# Editing a Minibinder Against a Parcubacteria Carbonic Anhydrase

The starting design was a 70-residue minibinder modelled against a carbonic anhydrase from the Parcubacteria group. All structures, and all judgements of how an edit affected binding, were computed rather than measured.

Target sequence, possibly one domain of the protein: MSDQSSHNSQVLVLMCMDFRFHEQVVEQLKLRGIKTFDLKADAGAVKYLISSEKPAVRDWILENIEIARRLHHINAVILINHLDCGAYGGSASFQSKSEELKFHTEQLKQAKMIVGASFPDLKVGIMFAWLEDGQVTLKEL

Starting binder: DLFDEDFDFEELTEEDMEFLEKFFAERLKRASKNPRLMARVKKRIRRILDRYGGKRNPKFREELLKLLRQ

Here is the predicted structure of the unmutated complex.
Amino acid sequence: MSDQSSHNSQVLVLMCMDFRFHEQVVEQLKLRGIKTFDLKADAGAVKYLISSEKPAVRDWILENIEIARRLHHINAVILINHLDCGAYGGSASFQSKSEELKFHTEQLKQAKMIVGASFPDLKVGIMFAWLEDGQVTLKEL
Amino acid sequence: DLFDEDFDFEELTEEDMEFLEKFFAERLKRASKNPRLMARVKKRIRRILDRYGGKRNPKFREELLKLLRQ
Repeated sequence: MSDQSSHNSQVLVLMCMDFRFHEQVVEQLKLRGIKTFDLKADAGAVKYLISSEKPAVRDWILENIEIARRLHHINAVILINHLDCGAYGGSASFQSKSEELKFHTEQLKQAKMIVGASFPDLKVGIMFAWLEDGQVTLKEL
Repeated sequence: DLFDEDFDFEELTEEDMEFLEKFFAERLKRASKNPRLMARVKKRIRRILDRYGGKRNPKFREELLKLLRQ
């Protein structure tokens, strides 16, 4: 039987599985005071949450948030997309980095809307990450 | 701030509201043979209706009510 007090988490973080970002995003979240969190690292991060393309994946993402709410008592979700994401076709799929940033910002806003509507009692934050010379920049949107 | 204190349905555009309507309709359709999932999706729609008075888009409120009735 699990000890409920030992399973508490404040936040579920949804980000991409992309290996270039894991360590630094976790580190930067801790520096922002987000020290205890569940991590769900899916290819494309929010892509299949907002797309009808893979409805079983969307269902599973939403179910994972419900599980974290029920079992880990989260009060917030953080959604993180990143620049040059392979699930979106990488940066090569965009005419410019400015257009890529704008696109991911809109993706994240739609995902925030879905999560907020599905879980009105949870706070939802959105962030965007990119790499410059091996350094991850993590920006709140 | 990273987190908004309240989810503000009044800031949603008409396109966002149509997207949410389609989203919940699709969720209900996929839940048609799963009574626990169906009840959970309907509970979430009811919570939206509790928080959204329909000031800007009474049609959105009406469409959500229709979803609850199926």

The binder's N-terminal loop laid Leu2 and Phe3 against target Ile78 and Gly125. Its first helix set Phe19, Leu20, Phe23 and Phe24 on a nonpolar patch around target Met113, Ile114 and Ala117, then continued into salt bridges with target Arg58 and Asp59. Its second helix ran arginines past target Glu63, Glu66, Ser118 and Pro120.

Each candidate was made by editing the best binder so far, the incumbent, and was compared with it.

## 1. Leu2Arg and Phe7His

Binder Leu2 rested on target Ile78, Gly125, Met127 and Glu140, while Phe7, further along the loop, covered target Met113 and Gly116. With arginine and histidine in their places, computed binding went down, and the incumbent stayed. The candidate could not be placed reliably on the target. More polar side chains may have suited these largely nonpolar surfaces poorly.

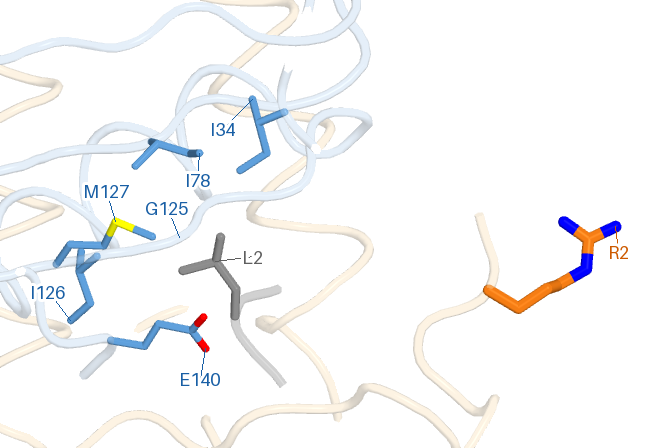
Leu2Arg is laid onto the earlier pose near target Ile78, Gly125, Met127 and Glu140, with the old side chain gray, the new one orange and target residues blue. Each close-up shows one of several predicted models, with close polar atoms joined by dashes; the text goes by what most predictions agree on, which may be fewer bonds.

## 2. Phe3Ile and Phe7Glu

These edits removed two rings from the binder's loop: Phe3, which lay across target Ala76, Ile78 and Lys123 through Gly125, and Phe7, beside target Met113. The candidate scored below the incumbent and gave no dependable pose. A carboxylate next to methionine was one plausible cost, although it could not be separated from the change at position 3.

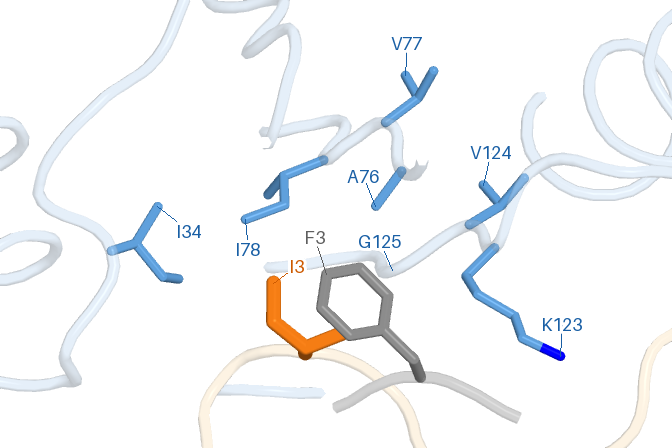
Phe3Ile is overlaid on the earlier pose beside target Ala76, Ile78, Lys123 and Val124.

## 3. Phe19Asp and Phe24Ala

In the binder's first helix, Phe19 touched target Met113 and Ile114, and Phe24 touched target Ala117. The predicted effect of replacing them with aspartate and alanine was strongly negative, and neither edit was kept. No clear binding arrangement emerged. Burying aspartate strips water from a charged group, a penalty that the loss of a second ring may have compounded.

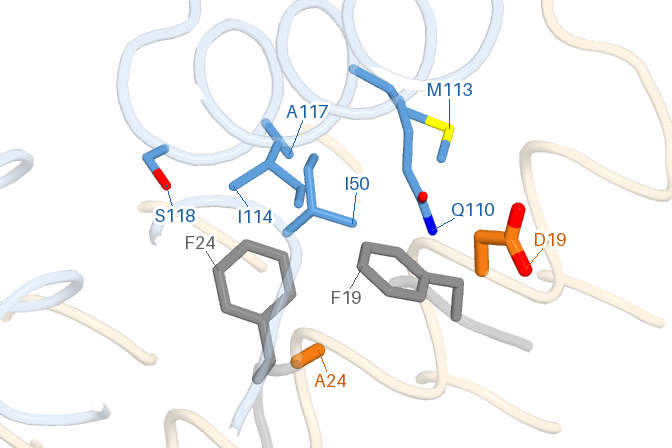
Phe19Asp and Phe24Ala are shown with target Met113, Ile114 and Ala117.

## 4. Asp16Leu and Phe19Ile

Binder Asp16 leaned on target Met113, one helical turn from Phe19 and its contacts with target Met113 and Ile114. Making both aliphatic was expected to hurt, so the incumbent stood. The new contacts were uncertain. Isoleucine branches close to the backbone and may have fitted poorly, or the helix may have missed an aspartate near its start.

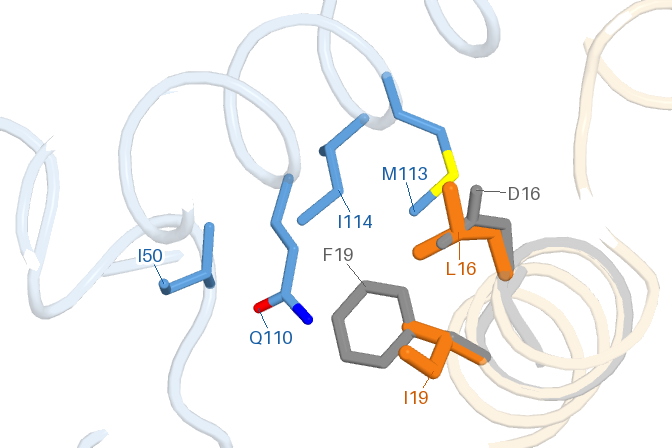
Phe19Ile and Asp16Leu are laid onto the earlier pose near target Ile50, Gln110, Met113 and Ile114.

## 5. Phe7Asn, Leu20Trp and Arg44Asn

Binder Phe7 and Leu20 both touched target Met113, with Leu20 also reaching target Ala117. In the second helix, Arg44 formed a salt bridge with target Glu66 and a hydrogen bond to the backbone of target Ser118. By the model, the edited binder was less likely to bind, and it was dropped. Tryptophan might have crowded the patch, but three edits and an unresolved pose left the cause open.

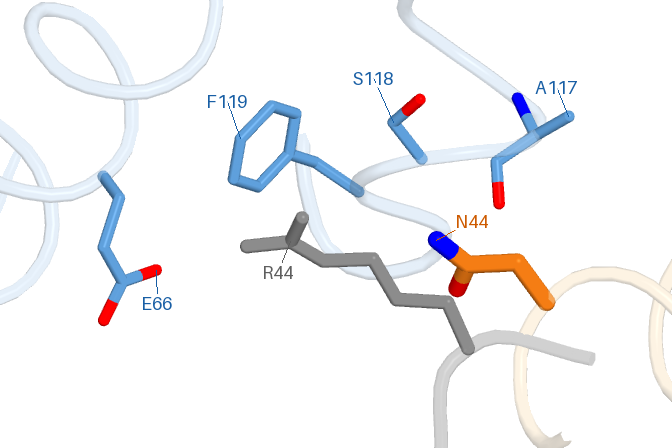
Arg44Asn is shown beside target Glu66, Ser118 and Phe119.

## 6. Arg47Val and Arg51Val

Further along the binder's second helix, Arg47 grazed target Pro120 and Asp121, while Arg51 lay against that proline and hydrogen-bonded to its backbone. Two valines lowered computed binding and were not retained. The model offered no trustworthy placement. Valine's short reach, lack of side-chain hydrogen bonds and modest helix preference could all have contributed.

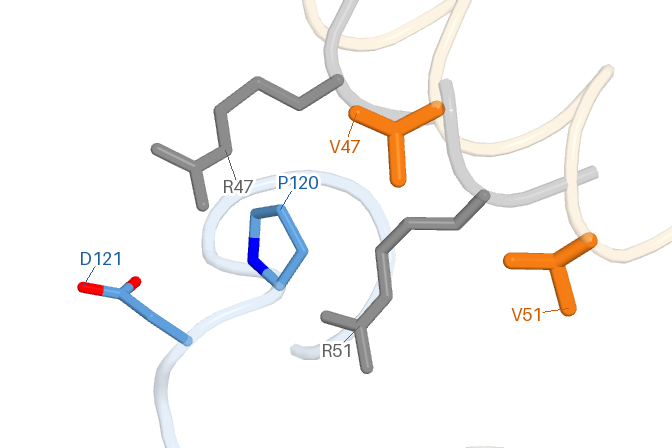
Arg47Val and Arg51Val are shown with target Pro120 and Asp121.

## 7. Asp4Glu and Phe9Tyr

In the binder's loop, Asp4 had no lasting partner, and Phe9 sat on target Ala117. Lengthening the acid and adding a hydroxyl to the ring had a positive predicted effect, and this candidate became the incumbent.

Glu4 remained free, and Tyr9 only brushed target Gly116 and Ala117. Elsewhere, binder Phe19 gained contact with target Gln110 and binder Arg40 with target Glu66, while binder Phe7, Leu20 and Arg51 each lost some packing. The interface may have settled differently, but the contacts at the edited sites did not explain the gain.

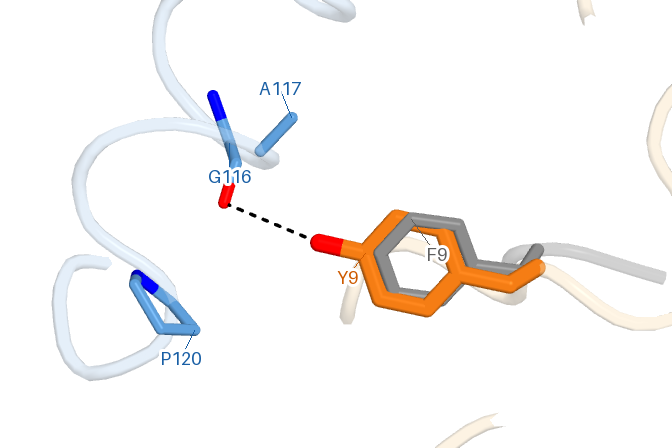
Phe9Tyr is shown near target Gly116, Ala117 and Pro120.

## 8. Leu12Glu and Phe23Val

Binder Leu12, in the loop, touched target Met113, and Phe23, in the first helix, spanned target Arg58, Leu62 and Ile114. With glutamate and valine there, the candidate scored far below the incumbent and had no settled pose. A charge near the methionine, combined with reduced packing, may have disrupted the central patch; neither edit was tested alone.

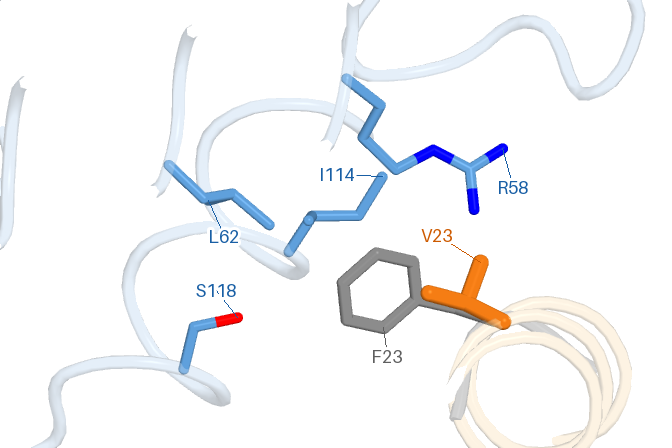
Phe23Val is shown with target Arg58, Leu62 and Ile114.

## 9. Leu2Asn and Arg47Asn

In the incumbent, Leu2 still lay near target Ile78 and Met127 and made a backbone hydrogen bond to target Glu140. Binder Arg47 now rested on target Pro120 and paired with target Asp121. Computed binding fell sharply when both became asparagine, and the edits were discarded. Weakening two separate attachments at once was a possible cause, though no reliable structure supported it.

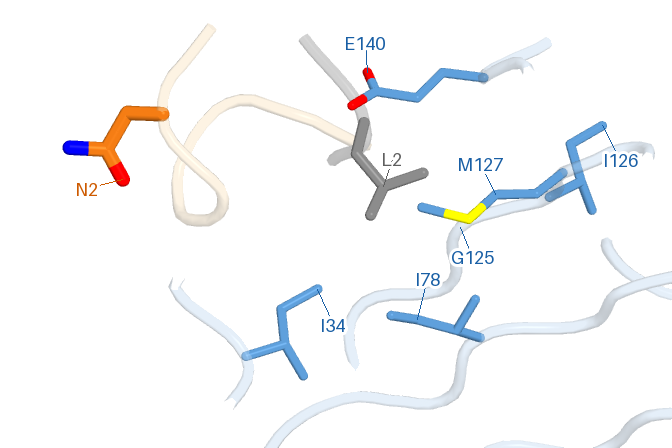
Leu2Asn is overlaid on the earlier pose near target Ile78, Met127 and Glu140.

## 10. Phe3Ala, Phe23Glu and Arg44Tyr

These edits reached all three binder segments: Phe3 by target Ile78, Phe23 on target Arg58, Leu62 and Ile114, and Arg44 against target Ser118 and Pro120. Together they were expected to hurt greatly, leaving the incumbent in place. The candidate's position was poorly defined. Glutamate facing leucine and isoleucine was a likely liability, but the other edits could have shared the blame.

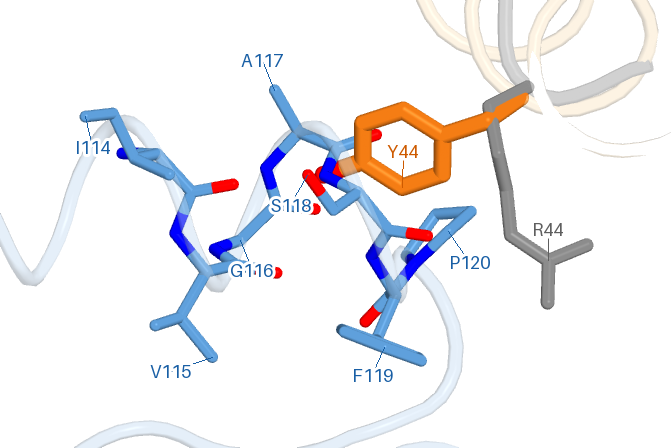
Arg44Tyr is laid onto the earlier pose beside target Ser118, Phe119 and Pro120.

## 11. Arg44Asn and Arg47His

Binder Arg44 hydrogen-bonded to the backbone of target Ser118, and Arg47, one turn along, formed a salt bridge with target Asp121. Both touched target Pro120. With asparagine and histidine, the candidate scored far above the incumbent and replaced it.

Asn44 kept the hydrogen bond and packing at target Ser118, while His47 lay on target Pro120 without the salt bridge. Binder Leu12 and Phe24 lost their contacts with target Met113 and Ala117, respectively. Shorter side chains may have held this edge of the site with less loss of flexibility and less repulsion within an arginine-rich helix. Arg44Asn had also appeared in candidate 5, a reminder that a group's outcome does not judge each member.

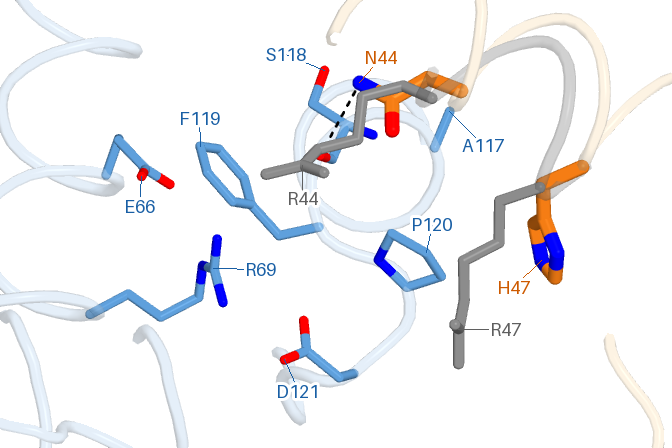
Arg44Asn and Arg47His are shown with target Glu66, Ser118, Pro120 and Asp121.

## 12. Leu2Asn, Phe19Leu and Phe23Val

Binder Leu2 held the loop near target Ile78 and Glu140. In the first helix, Phe19 touched target Ile50, Gln110, Met113 and Ile114, and Phe23 touched target Arg58, Leu62 and Ile114. Computed binding went up with the three edits, and all were carried forward.

Leu19 kept the ring's partners, and Val23 gave up only target Leu62. Asn2 made no stable contact, and binder Phe3 loosened as well. Binder Phe24 regained target Ala117, Arg30 reached target Ala56, and Asp16 came near the like charge of target Glu106. Smaller nonpolar residues may have seated the helix better, making the loop's tip less necessary. Leu2Asn and Phe23Val had each belonged to a much poorer candidate, so their effects may have depended on the surrounding sequence.

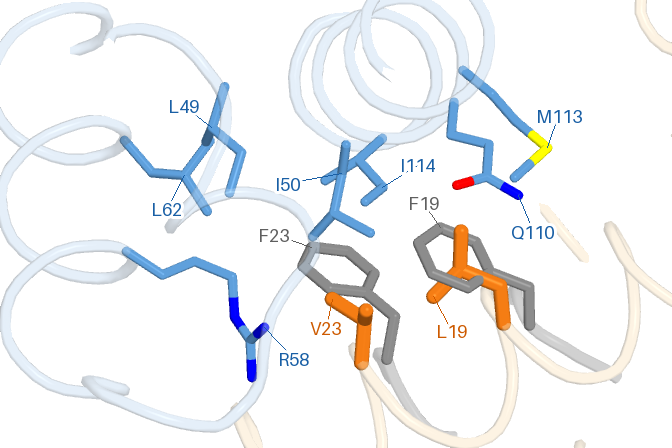
Phe19Leu and Phe23Val are shown among target Ile50, Arg58, Leu62, Met113 and Ile114.

## 13. Glu15Ser, Leu20Tyr and Lys22Leu

Along the binder's first helix, Glu15 sat near target Glu106, Leu20 rested on target Met113, and Lys22 skimmed target Ser52. The model rated the edited binder much less likely to bind, and it was set aside without a credible pose. Any relief of charge repulsion was apparently outweighed. As in candidate 5, an aromatic residue at position 20 accompanied a decline, suggesting limited room without proving it.

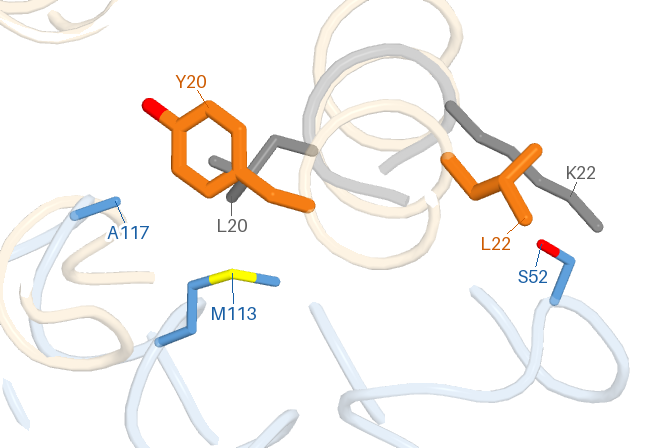
Lys22Leu and Leu20Tyr are overlaid on the earlier pose near target Ser52, Met113 and Ala117.

## 14. Asp1Gly and Glu5Arg

Neither Asp1 nor Glu5 in the binder's loop touched the target consistently. Exchanging them for glycine and arginine left computed binding about the same, and the incumbent was retained. The new residues also found no regular partners, although binder Arg40 gained a salt bridge with target Glu66. Charge at this end of the loop seemed to matter little.

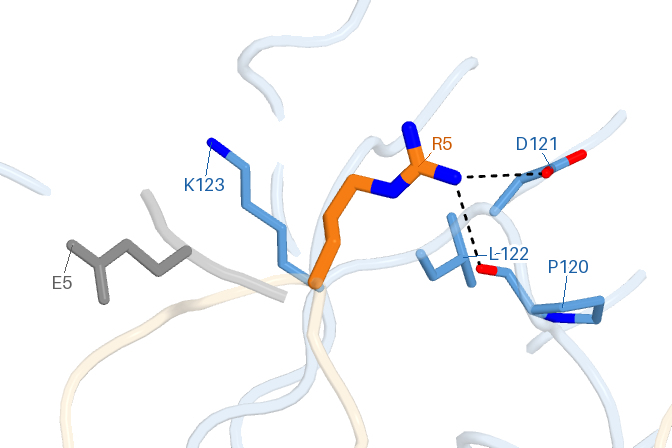
Glu5Arg is shown with target Pro120, Asp121 and Lys123, with the old binder laid onto the new pose.

## 15. Glu15Ala and Phe24Trp

One edit removed the charge of binder Glu15 near target Glu106, and the other enlarged binder Phe24, which lay on target Ala117. The predicted effect was negative, so neither was adopted. Ala15 had no steady partner, while Trp24 spread over target Ile114, Ala117 and Ser118. These broader contacts did not explain the decline, though the larger ring may have disturbed the seating of the helix.

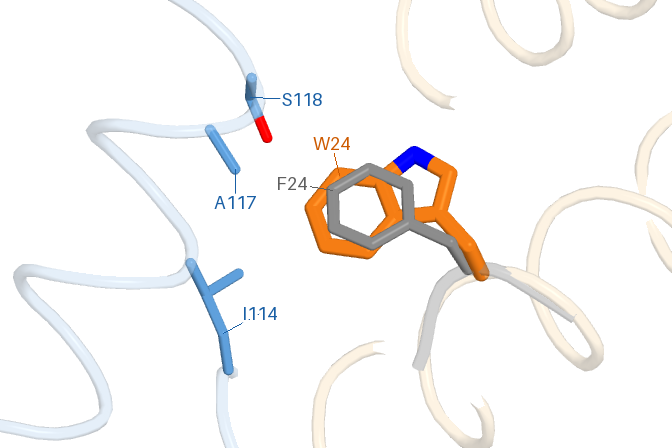
Phe24Trp is shown against target Ile114, Ala117 and Ser118.

## 16. Asp1Gly, Glu5Arg and Leu37Lys

The loop edits of candidate 14 were joined by Leu37Lys in the binder's second helix. None of the original residues had a persistent target contact. The candidate scored below the incumbent and was dropped.

The replacements stayed off the target too, but binder Arg27 traded its salt bridge with target Asp59 for a hydrogen bond to target Ser118. Because the loop edits alone had been roughly neutral, Leu37Lys was the likely cause, perhaps through altered packing between the binder's helices.

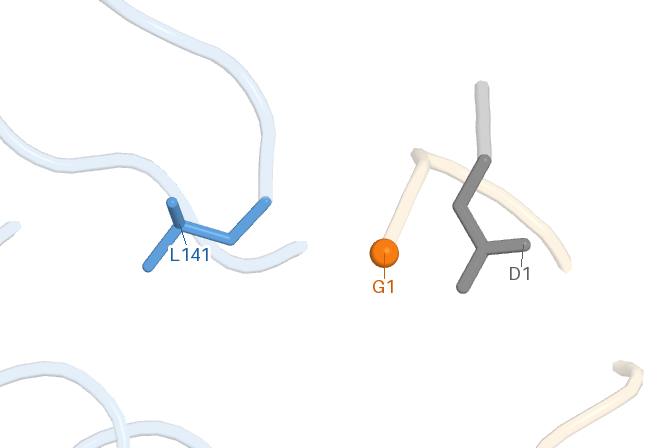
Asp1Gly is shown with target Leu141, with the old binder laid onto the new pose.

## 17. Phe3Met, Leu12Tyr and Arg30Val

Binder Phe3 no longer had a regular partner, Leu12 again touched target Met113, and Arg30 lay over target Pro55 and Ala56 while pairing with target Asp59. These edits were expected to hurt, and the incumbent remained.

Met3 stayed free, and Tyr12 kept the methionine contact. Val30 touched target Pro55 and Asp59 but could form no salt bridge, and binder Arg27 lost its own bridge to that aspartate. These losses probably outweighed new contacts with target Ser52 and Ile114 and reduced repulsion at target Glu106.

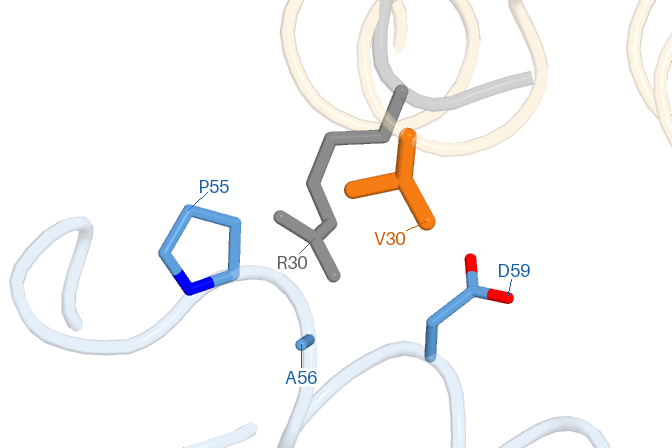
Arg30Val is shown with target Pro55, Ala56 and Asp59.

## The final design and what the target favored

Candidate 12 was the best design, with predicted binding far above that of the start. It carried Leu2Asn, Asp4Glu, Phe9Tyr, Phe19Leu, Phe23Val, Arg44Asn and Arg47His, and its interface was modelled with confidence.

Final binder: DNFEEDFDYEELTEEDMELLEKVFAERLKRASKNPRLMARVKKNIRHILDRYGGKRNPKFREELLKLLRQ

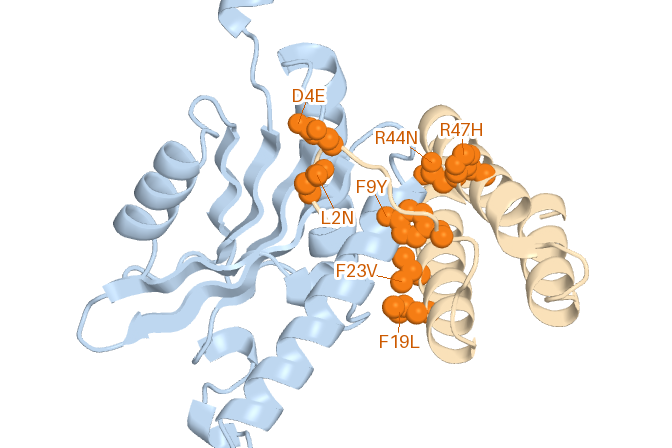
The final complex is shown with the target pale blue, the binder pale orange and the side chains that differ from the start as orange spheres.

The predictions favored a nonpolar core of moderate bulk, with binder Leu12, Leu19, Leu20, Val23, Phe24 and Ile48 covering target Met113, Ile114 and Ala117. Around it they favored complementary charges: binder Glu26 for target Arg58, binder Arg27 and Arg30 for target Asp59, and binder Arg40 for target Glu63. At target Ser118 and Pro120, the compact polar pair of binder Asn44 and His47 was strongly preferred to two arginines. Contacts at the binder's N-terminal tip were dispensable in the final setting.

The predictions disfavored combinations that put acids at binder positions 12, 19 or 23, enlarged positions 20 or 24, or broke the salt bridges to target Asp59, even from a distance. Binder Glu15 and Asp16 remained near target Glu106, but no candidate that relieved this repulsion improved computed binding. Since the edits came in groups, these preferences were better supported for combinations than for single residues.